# Tuning a minibinder against an HPt domain

The target is an HPt domain-containing protein from Bacteroidota, possibly one domain of a longer chain: MEHFEGYKLERPSLNYVENLIGARDLDFEQKFISLLKSEFSWDLGKYLYHIKLGEPRAAAEIVHKLKYKISILGMEKTFLFAEEHKERLHSGDTIFDGDFKEVLKKINVFLEFV

The starting design is a 74-residue minibinder: MSEEEEELAILEKFLEKLKEAAKDPELREAARLLLRAPDGGPALFLAVLEAAEERPPERKKRIVNNFARRVGGQ

Predicted complex (target, then binder):
């Protein structure tokens, strides 16, 4: 049985992006990272907005979008956590919101420096 | 061009790439996964598809299939 909180030790990484084309392609990487940063920032803002307004089902749709970015950043355990959070949000349960915000903060800080 | 017009152009080009990919049996599932993936990201997906087009056919298939599985929820 995998430890539920193992995702808290995960760090985002660009290893997947750097190997996506099968060789280093700096022009592609720069373009992709720029798009990833802007889309993440937009999704982060929408998530916080919906949570603040008490709209968990709408927030769940944003978590759905954030999951594939989490996967692209190589955060496999965090991806599973995000899936559970999304399913709970669909049923109106926000118990994991605090923990998910810590995930988003970690990713946001990482993306600011890349 | 307005931001809305740019977004529609990206989506249209993305969908054209998916239709072309679906003609190849080896890419049909990848095309399905990318079509069903969350709405946020046609520009990201298009960037990958365009970069893959610059590679030999076998490398293109590997890139597209790997990426589609990654973002398609597995």
């Amino acid at each position: 049985m995998e430890h539920f909180e193992g995702y808290k030790l995960e760090r985002p990484s660009l290893n997947y992006v750097e190997n996506l084309i099968g060789a280093r392609d700096l022009d592609f990487e720069q373009k992709f990272i720029s798009l990833l940063k802007s889309e993440f920032s937009w999704d982060l803002g929408k998530y916080l907005y919906h949570i603040k307004l008490g709209e968990p089902r709408a927030a769940a749709e944003i978590v759905h979008k954030l999951k594939y970015k989490i996967s692209i950043l190589g955060m496999e355990k965090t991806f599973l956590f995000a899936e559970e959070h999304k399913e709970r949000l669909h049923s109106g349960d926000t118990i994991f919101d605090g923990d998910f915000k810590e995930v988003l903060k970690k990713i946001n800080v990482f993306l600011e420096f890349v | 061009m307005s931001e809305e017009e740019e977004e529609l152009a990206i989506l249209e080009k993305f969908l054209e790439k998916l239709k072309e990919a679906a003609k190849d049996p080896e890419l049909r599932e990848a095309a399905r996964l990318l079509l069903r993936a969350p709405d946020g990201g046609p520009a990201l997906f298009l960037a990958v598809l365009e970069a893959a087009e610059e590679r030999p056919p076998e490398r293109k298939k590997r890139i597209v299939n790997n990426f589609a599985r990654r973002v398609g929820g597995q």

The site is mostly helical. The target's Leu20, Ile21, Phe28, Phe32 and Leu35 form a hydrophobic surface, joined by Tyr16 and Tyr68, with charged residues such as Asp25, Lys31 and Lys65 nearby. The binder meets it with helices 3 and 4 and their adjoining loops.

All structures and binding outcomes here are computed predictions, not laboratory measurements. Each step makes one or more substitutions in the incumbent, the best binder so far.

1. L44S replaces a helix 3 leucine that rests against the target's Phe32, Leu35, Leu36, Glu39 and Tyr68. Predicted affinity is severely compromised. The variant has no reliable placement on the target, probably because a small, polar serine cannot fill this largely greasy space.

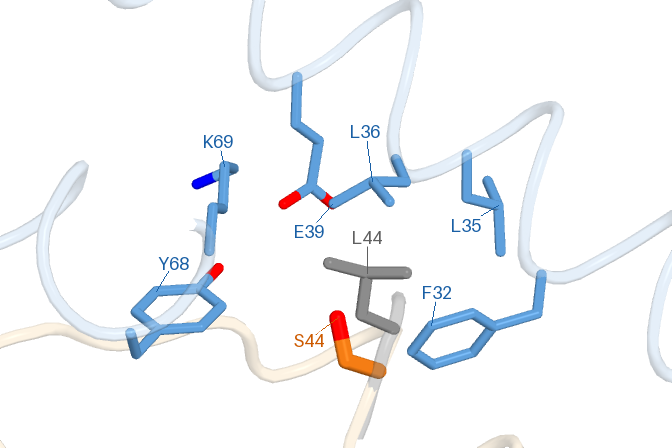
L44S overlaid on the incumbent's pose, with the old side chain gray, the new one orange and target residues, including Phe32, Leu35 and Tyr68, blue. The close-ups each come from a single predicted structure, whose polar contacts are dashed; only those that persist from model to model count as bonds in the text.

2. G41H/R59Y changes Gly41 in helix 3, which grazes the target's Glu39 and Tyr68, and Arg59 in helix 4, which grazes its Ile21 and Gly22. Incorporating the pair is predicted to reduce affinity sharply. No convincing complex forms. Histidine may crowd Tyr68, though either substitution could be responsible.

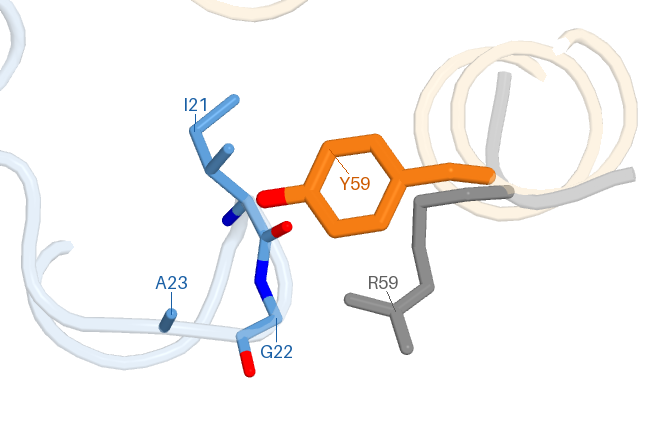
R59Y overlaid on the incumbent's pose, near the target's Ile21, Gly22 and Ala23.

3. A47V enlarges a helix 3 alanine that only just reaches the target's Phe28, Lys31 and Leu35. Introduced into the incumbent, it produces a gain in predicted binding and is carried forward. Val47 nestles against the target's Phe28, Lys31 and Phe32, suggesting that its extra methyl groups fill spare room. Elsewhere, the binder's Ile63 and Asn66 take over from Phe67 against the target's Leu20.

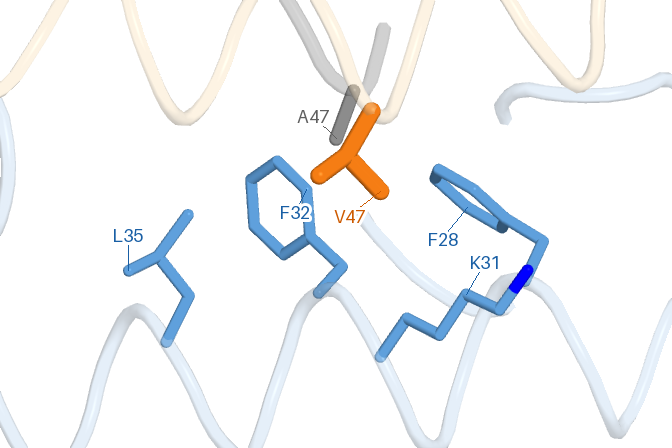
A47V with the target's Phe28, Lys31, Phe32 and Leu35.

4. L44V/E50I shortens the leucine lying against the target's Phe32, Leu35 and Tyr68, and removes a helix 3 glutamate that forms a salt bridge with its Lys31. What this does, basically, is greatly reduce predicted binding. The binder finds no dependable position. Valine's shorter reach and the missing charge pair could both contribute.

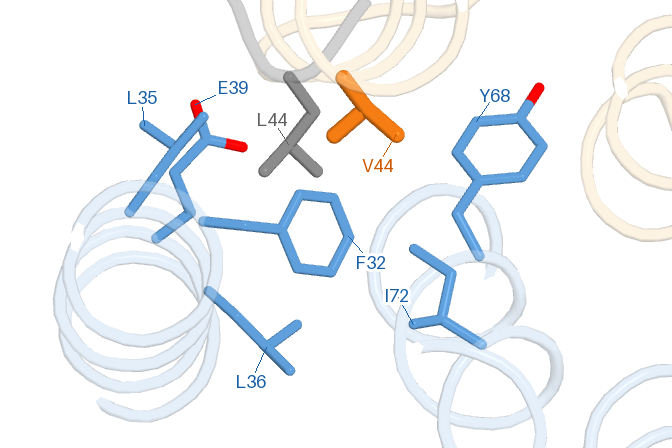
L44V among the target's Phe32, Leu35, Leu36 and Tyr68.

5. G40K/L44A alters Gly40, a loop residue whose backbone hydrogen-bonds to the target's Tyr68, and trims Leu44, which touches the same tyrosine. With these substitutions, the modelled association seems to deteriorate badly. No trustworthy arrangement emerges. As with serine, alanine probably leaves the leucine's space unfilled, although the lysine may also matter.

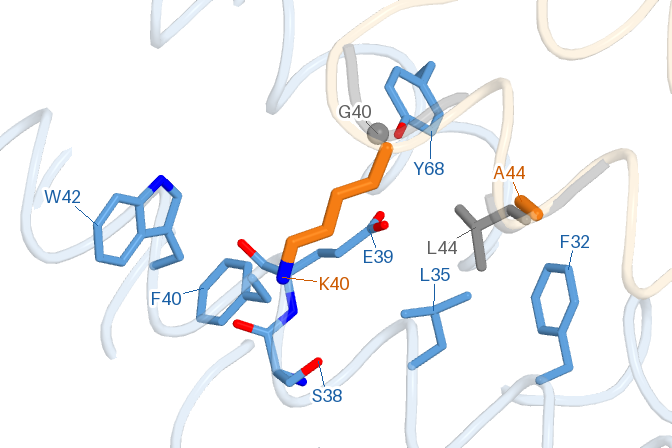
G40K/L44A overlaid on the incumbent's pose, with the target's Phe32, Leu35, Glu39 and Tyr68.

6. L44F/V47D changes two helix 3 residues that both lean on the target's Phe32. It leaves the binder's predicted hold far looser than the incumbent's. The new contacts are uncertain, but phenylalanine may be too bulky, and burying aspartate's charge beside aromatic rings is usually costly.

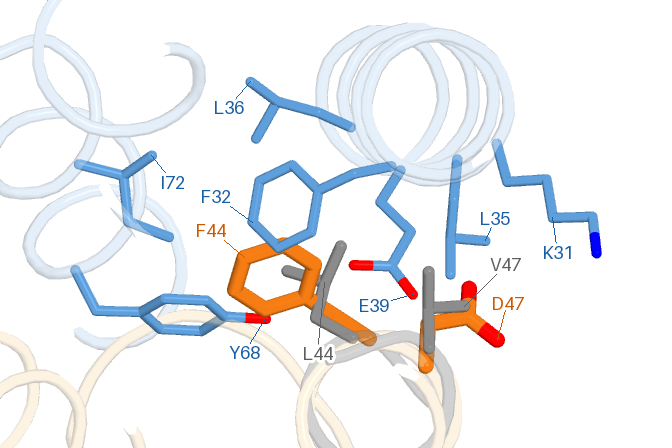
L44F/V47D overlaid on the incumbent's pose, with the target's Lys31, Phe32, Leu35 and Tyr68.

7. P38Y/L44D replaces a loop proline lying against the target's His64, Lys65 and Tyr68, and puts a charge in Leu44's hydrophobic seat. Computed affinity is heavily compromised, with no well-defined complex. Aspartate would lose nonpolar contact and might repel the target's Glu39. The new tyrosine's share cannot be separated out.

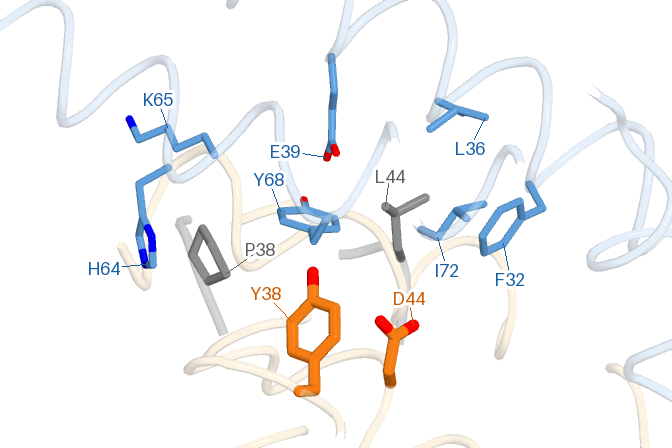
P38Y/L44D overlaid on the incumbent's pose, with the target's Phe32, Glu39, His64 and Tyr68.

8. A51F/Q74F puts aromatic rings at Ala51, which sits in helix 3 against the target's Ile21 and Phe28, and at the terminal Gln74, which brushes its Ser71 and Phe79. Incorporating both is expected to reduce affinity steeply. Neither ring makes lasting contact, the binder shifts, and its Asp39 loses a salt bridge to the target's Lys65. Position 51 may lack room for a ring.

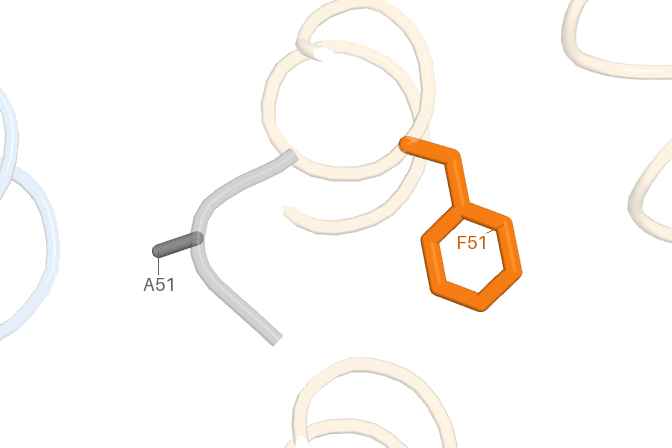
A51F with the incumbent overlaid on the new pose, and no target residue close enough to draw.

9. F67L/R70S changes helix 4, where Phe67 touches the target's Phe32, and Arg70 lies against its Tyr16 and hydrogen-bonds to its Ser71. In the incumbent, the pair produces a large loss in predicted binding. No reliable binding mode remains, perhaps because the smaller side chains fall short of those partners.

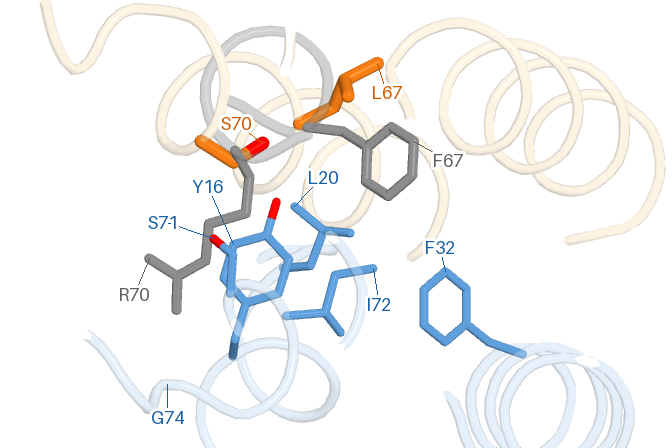
F67L/R70S overlaid on the incumbent's pose, with the target's Tyr16, Phe32 and Ser71.

10. G40R/R70K replaces the glycine bonded to the target's Tyr68 and the arginine that meets its Tyr16 and Ser71. The net effect is to leave predicted binding about as it was, so the incumbent stays. Arg40 reaches the target's His64 and Tyr68, while Lys70 keeps the old partners and adds a salt bridge to its Glu76. Losses may offset these gains, since the binder's Pro38 comes off Lys65 and Tyr68, and its Asp39 loses the Lys65 salt bridge.

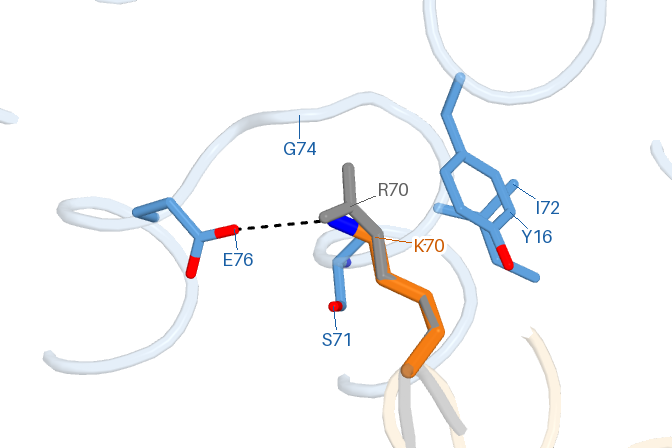
R70K with the target's Tyr16, Ser71, Ile72 and Glu76.

11. P38D/F67M swaps out the proline beside the target's His64, Lys65 and Tyr68, and the ring against its Phe32. The computed association seems to deteriorate drastically, and the binder's position is unresolved. A floppier loop, the loss of aromatic packing or both could explain it.

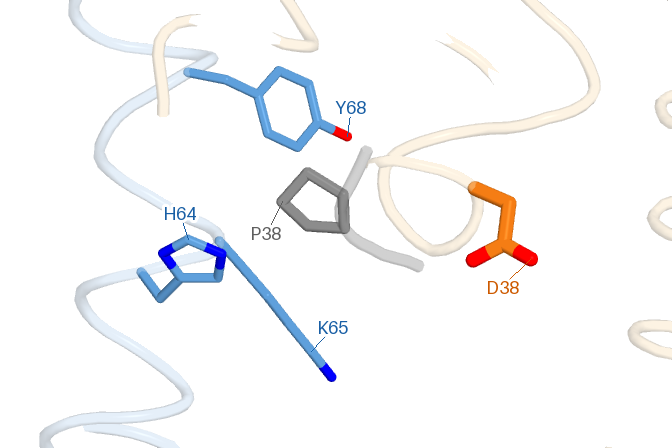
P38D overlaid on the incumbent's pose, with the target's His64, Lys65 and Tyr68.

12. G41E/R59E places glutamates at Gly41, whose backbone now hydrogen-bonds to the target's Tyr68, and at Arg59, which skims its Ile21 and Gly22. This leaves the predicted hold much looser, without a credible docked structure. As in step 2, position 41 may have no room for a side chain, but both steps also remove Arg59.

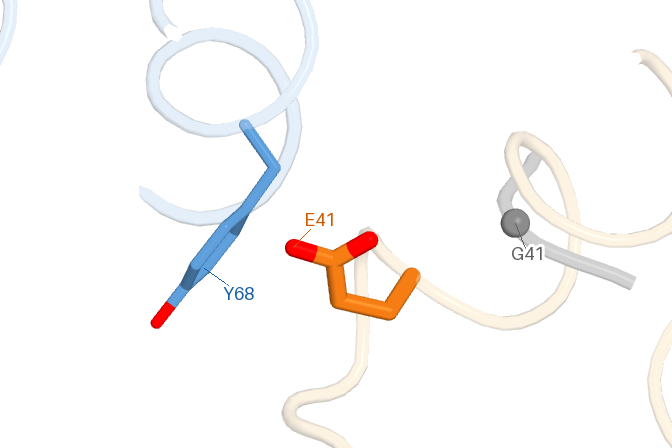
G41E beside the target's Tyr68.

13. E54K/R70K reverses the charge of a helix 3 glutamate near the target's Asp25, and again exchanges the arginine at its Tyr16 and Ser71. Predicted affinity is improved, and both substitutions join A47V in the incumbent. Lys54 forms a salt bridge with Asp25, taking over from the binder's Arg55. Lys70 keeps the old partners, touches the target's Ile72 and pairs with its Glu76. Turning repulsion into attraction at position 54 is a plausible cause, though neither substitution is tested alone.

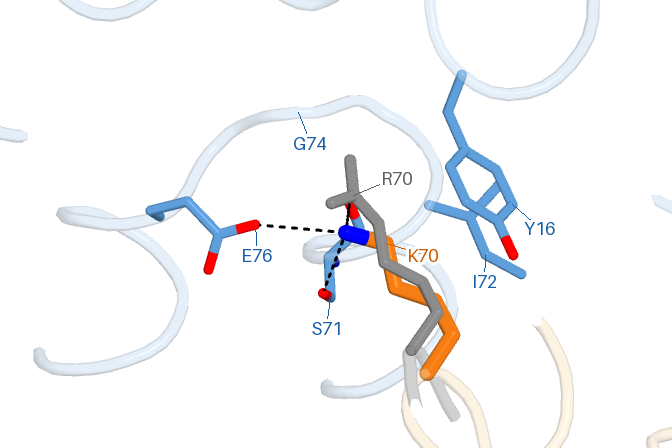
R70K among the target's Tyr16, Ser71, Ile72 and Glu76.

14. P38A/G41P removes the proline against the target's Lys65 and Tyr68, and installs one at the glycine bonded to Tyr68. Incorporating these is predicted to reduce affinity greatly. Neither new residue keeps a stable contact, and the binder's Leu44 also loses Tyr68. Proline restricts the backbone and has no amide hydrogen, so it may disrupt glycine's close approach.

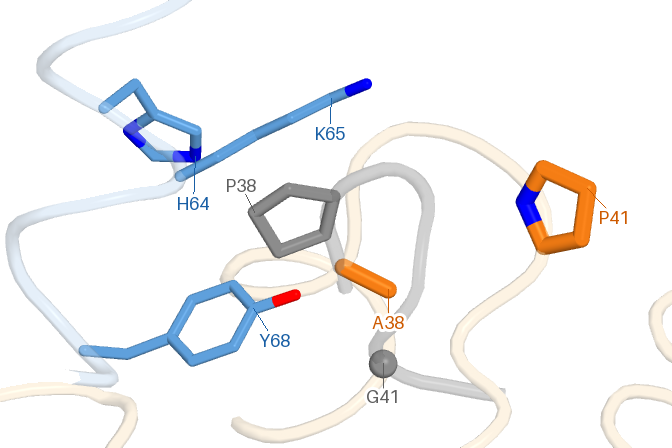
P38A/G41P with the target's His64, Lys65 and Tyr68.

15. L35A/P38A trims the binder's own Leu35, a helix 2 residue with no consistent target contact, and again removes the proline at the target's Lys65 and Tyr68. Introduced into the incumbent, the pair produces a loss in predicted binding, though a milder one than in step 14. Neither alanine engages the target, and the salt bridges to its Lys31 and Asp25 disappear despite new packing elsewhere. The local contacts do not explain those distant changes.

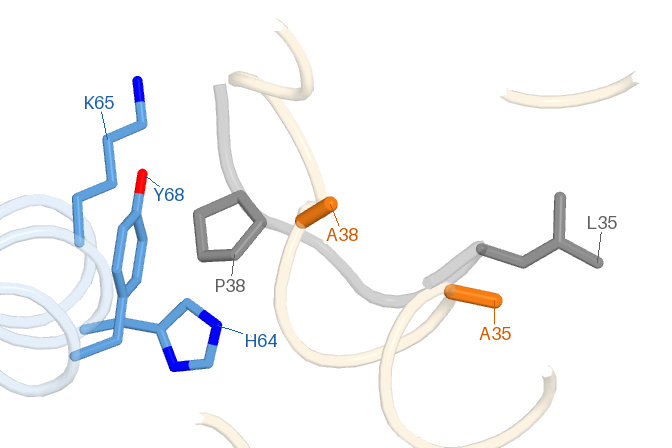
The binder's L35A/P38A with the target's His64, Lys65 and Tyr68.

16. P38A/G40P moves the loop's proline from its place against the target's Lys65 and Tyr68 to a position that now only brushes its Glu39 and Tyr68. What this does is cut predicted binding severely. Pro40 touches Lys65, but Ala38 makes no lasting contact, and the binder's Gly41 and Leu44 both lose Tyr68. The loop's exact shape seems to matter.

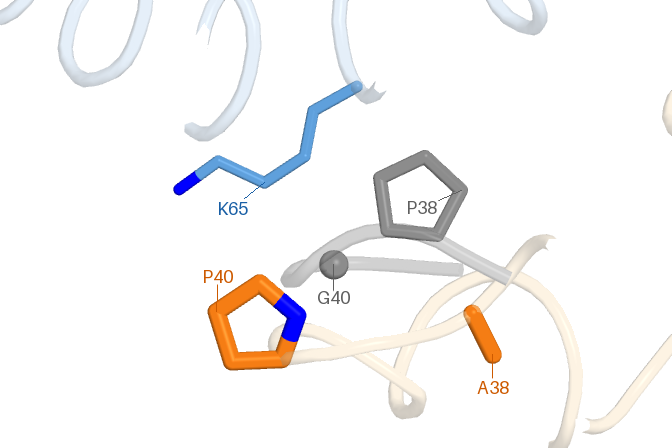
P38A/G40P near the target's Lys65, with the incumbent overlaid on the new pose.

17. G40L/A51L puts leucines at the glycine skimming the target's Glu39 and Tyr68, and at the alanine against its Ile21 and Phe28. The modelled association seems to deteriorate sharply. Leu40 finds no steady partner, Leu51 keeps only Phe28, and the binder's Val47 and Lys54 lose the target's Phe32 and Asp25, respectively. Bulk at position 51 may push helix 3 out of place, consistent with step 8.

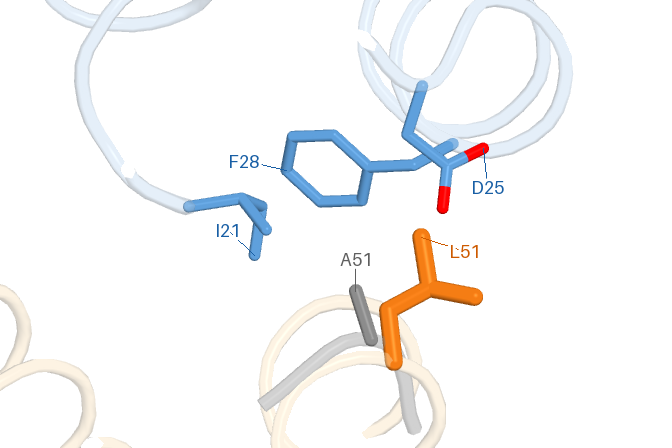
A51L with the target's Ile21, Asp25 and Phe28.

The best design overall comes from step 13, carries A47V/E54K/R70K and is predicted to bind far better than the start: MSEEEEELAILEKFLEKLKEAAKDPELREAARLLLRAPDGGPALFLVVLEAAEKRPPERKKRIVNNFARKVGGQ

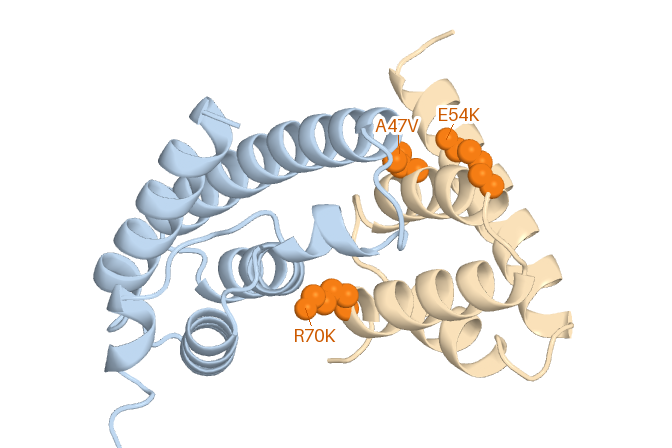
The final complex, with the target pale blue, the binder pale orange and the side chains from A47V/E54K/R70K as orange spheres.

The predictions favor a closely fitted hydrophobic face on helix 3. The binder's Leu44, Val47, Val48 and small Ala51 cover the surface around the target's Phe28 and Phe32, supported by Ile63 and Phe67 from helix 4. The cleanest evidence is for leucine over serine at 44 and valine over alanine at 47, since the other lessons rest on paired substitutions.

Around that face, they favor complementary charges: the binder's Asp39, Glu50, Lys54 and Lys70 opposite the target's Lys65, Lys31, Asp25 and Glu76, respectively. Position 70 appears to suit a long, basic side chain that also reaches the target's Tyr16 and Ser71, while the binder's Pro38 and Gly41 seem best kept beside the target's Tyr68. The changes to avoid, on these predictions, are replacing Leu44, placing an acid at 47, adding bulk at 51, shrinking 67 and 70 together, and removing or relocating the proline that leads into helix 3.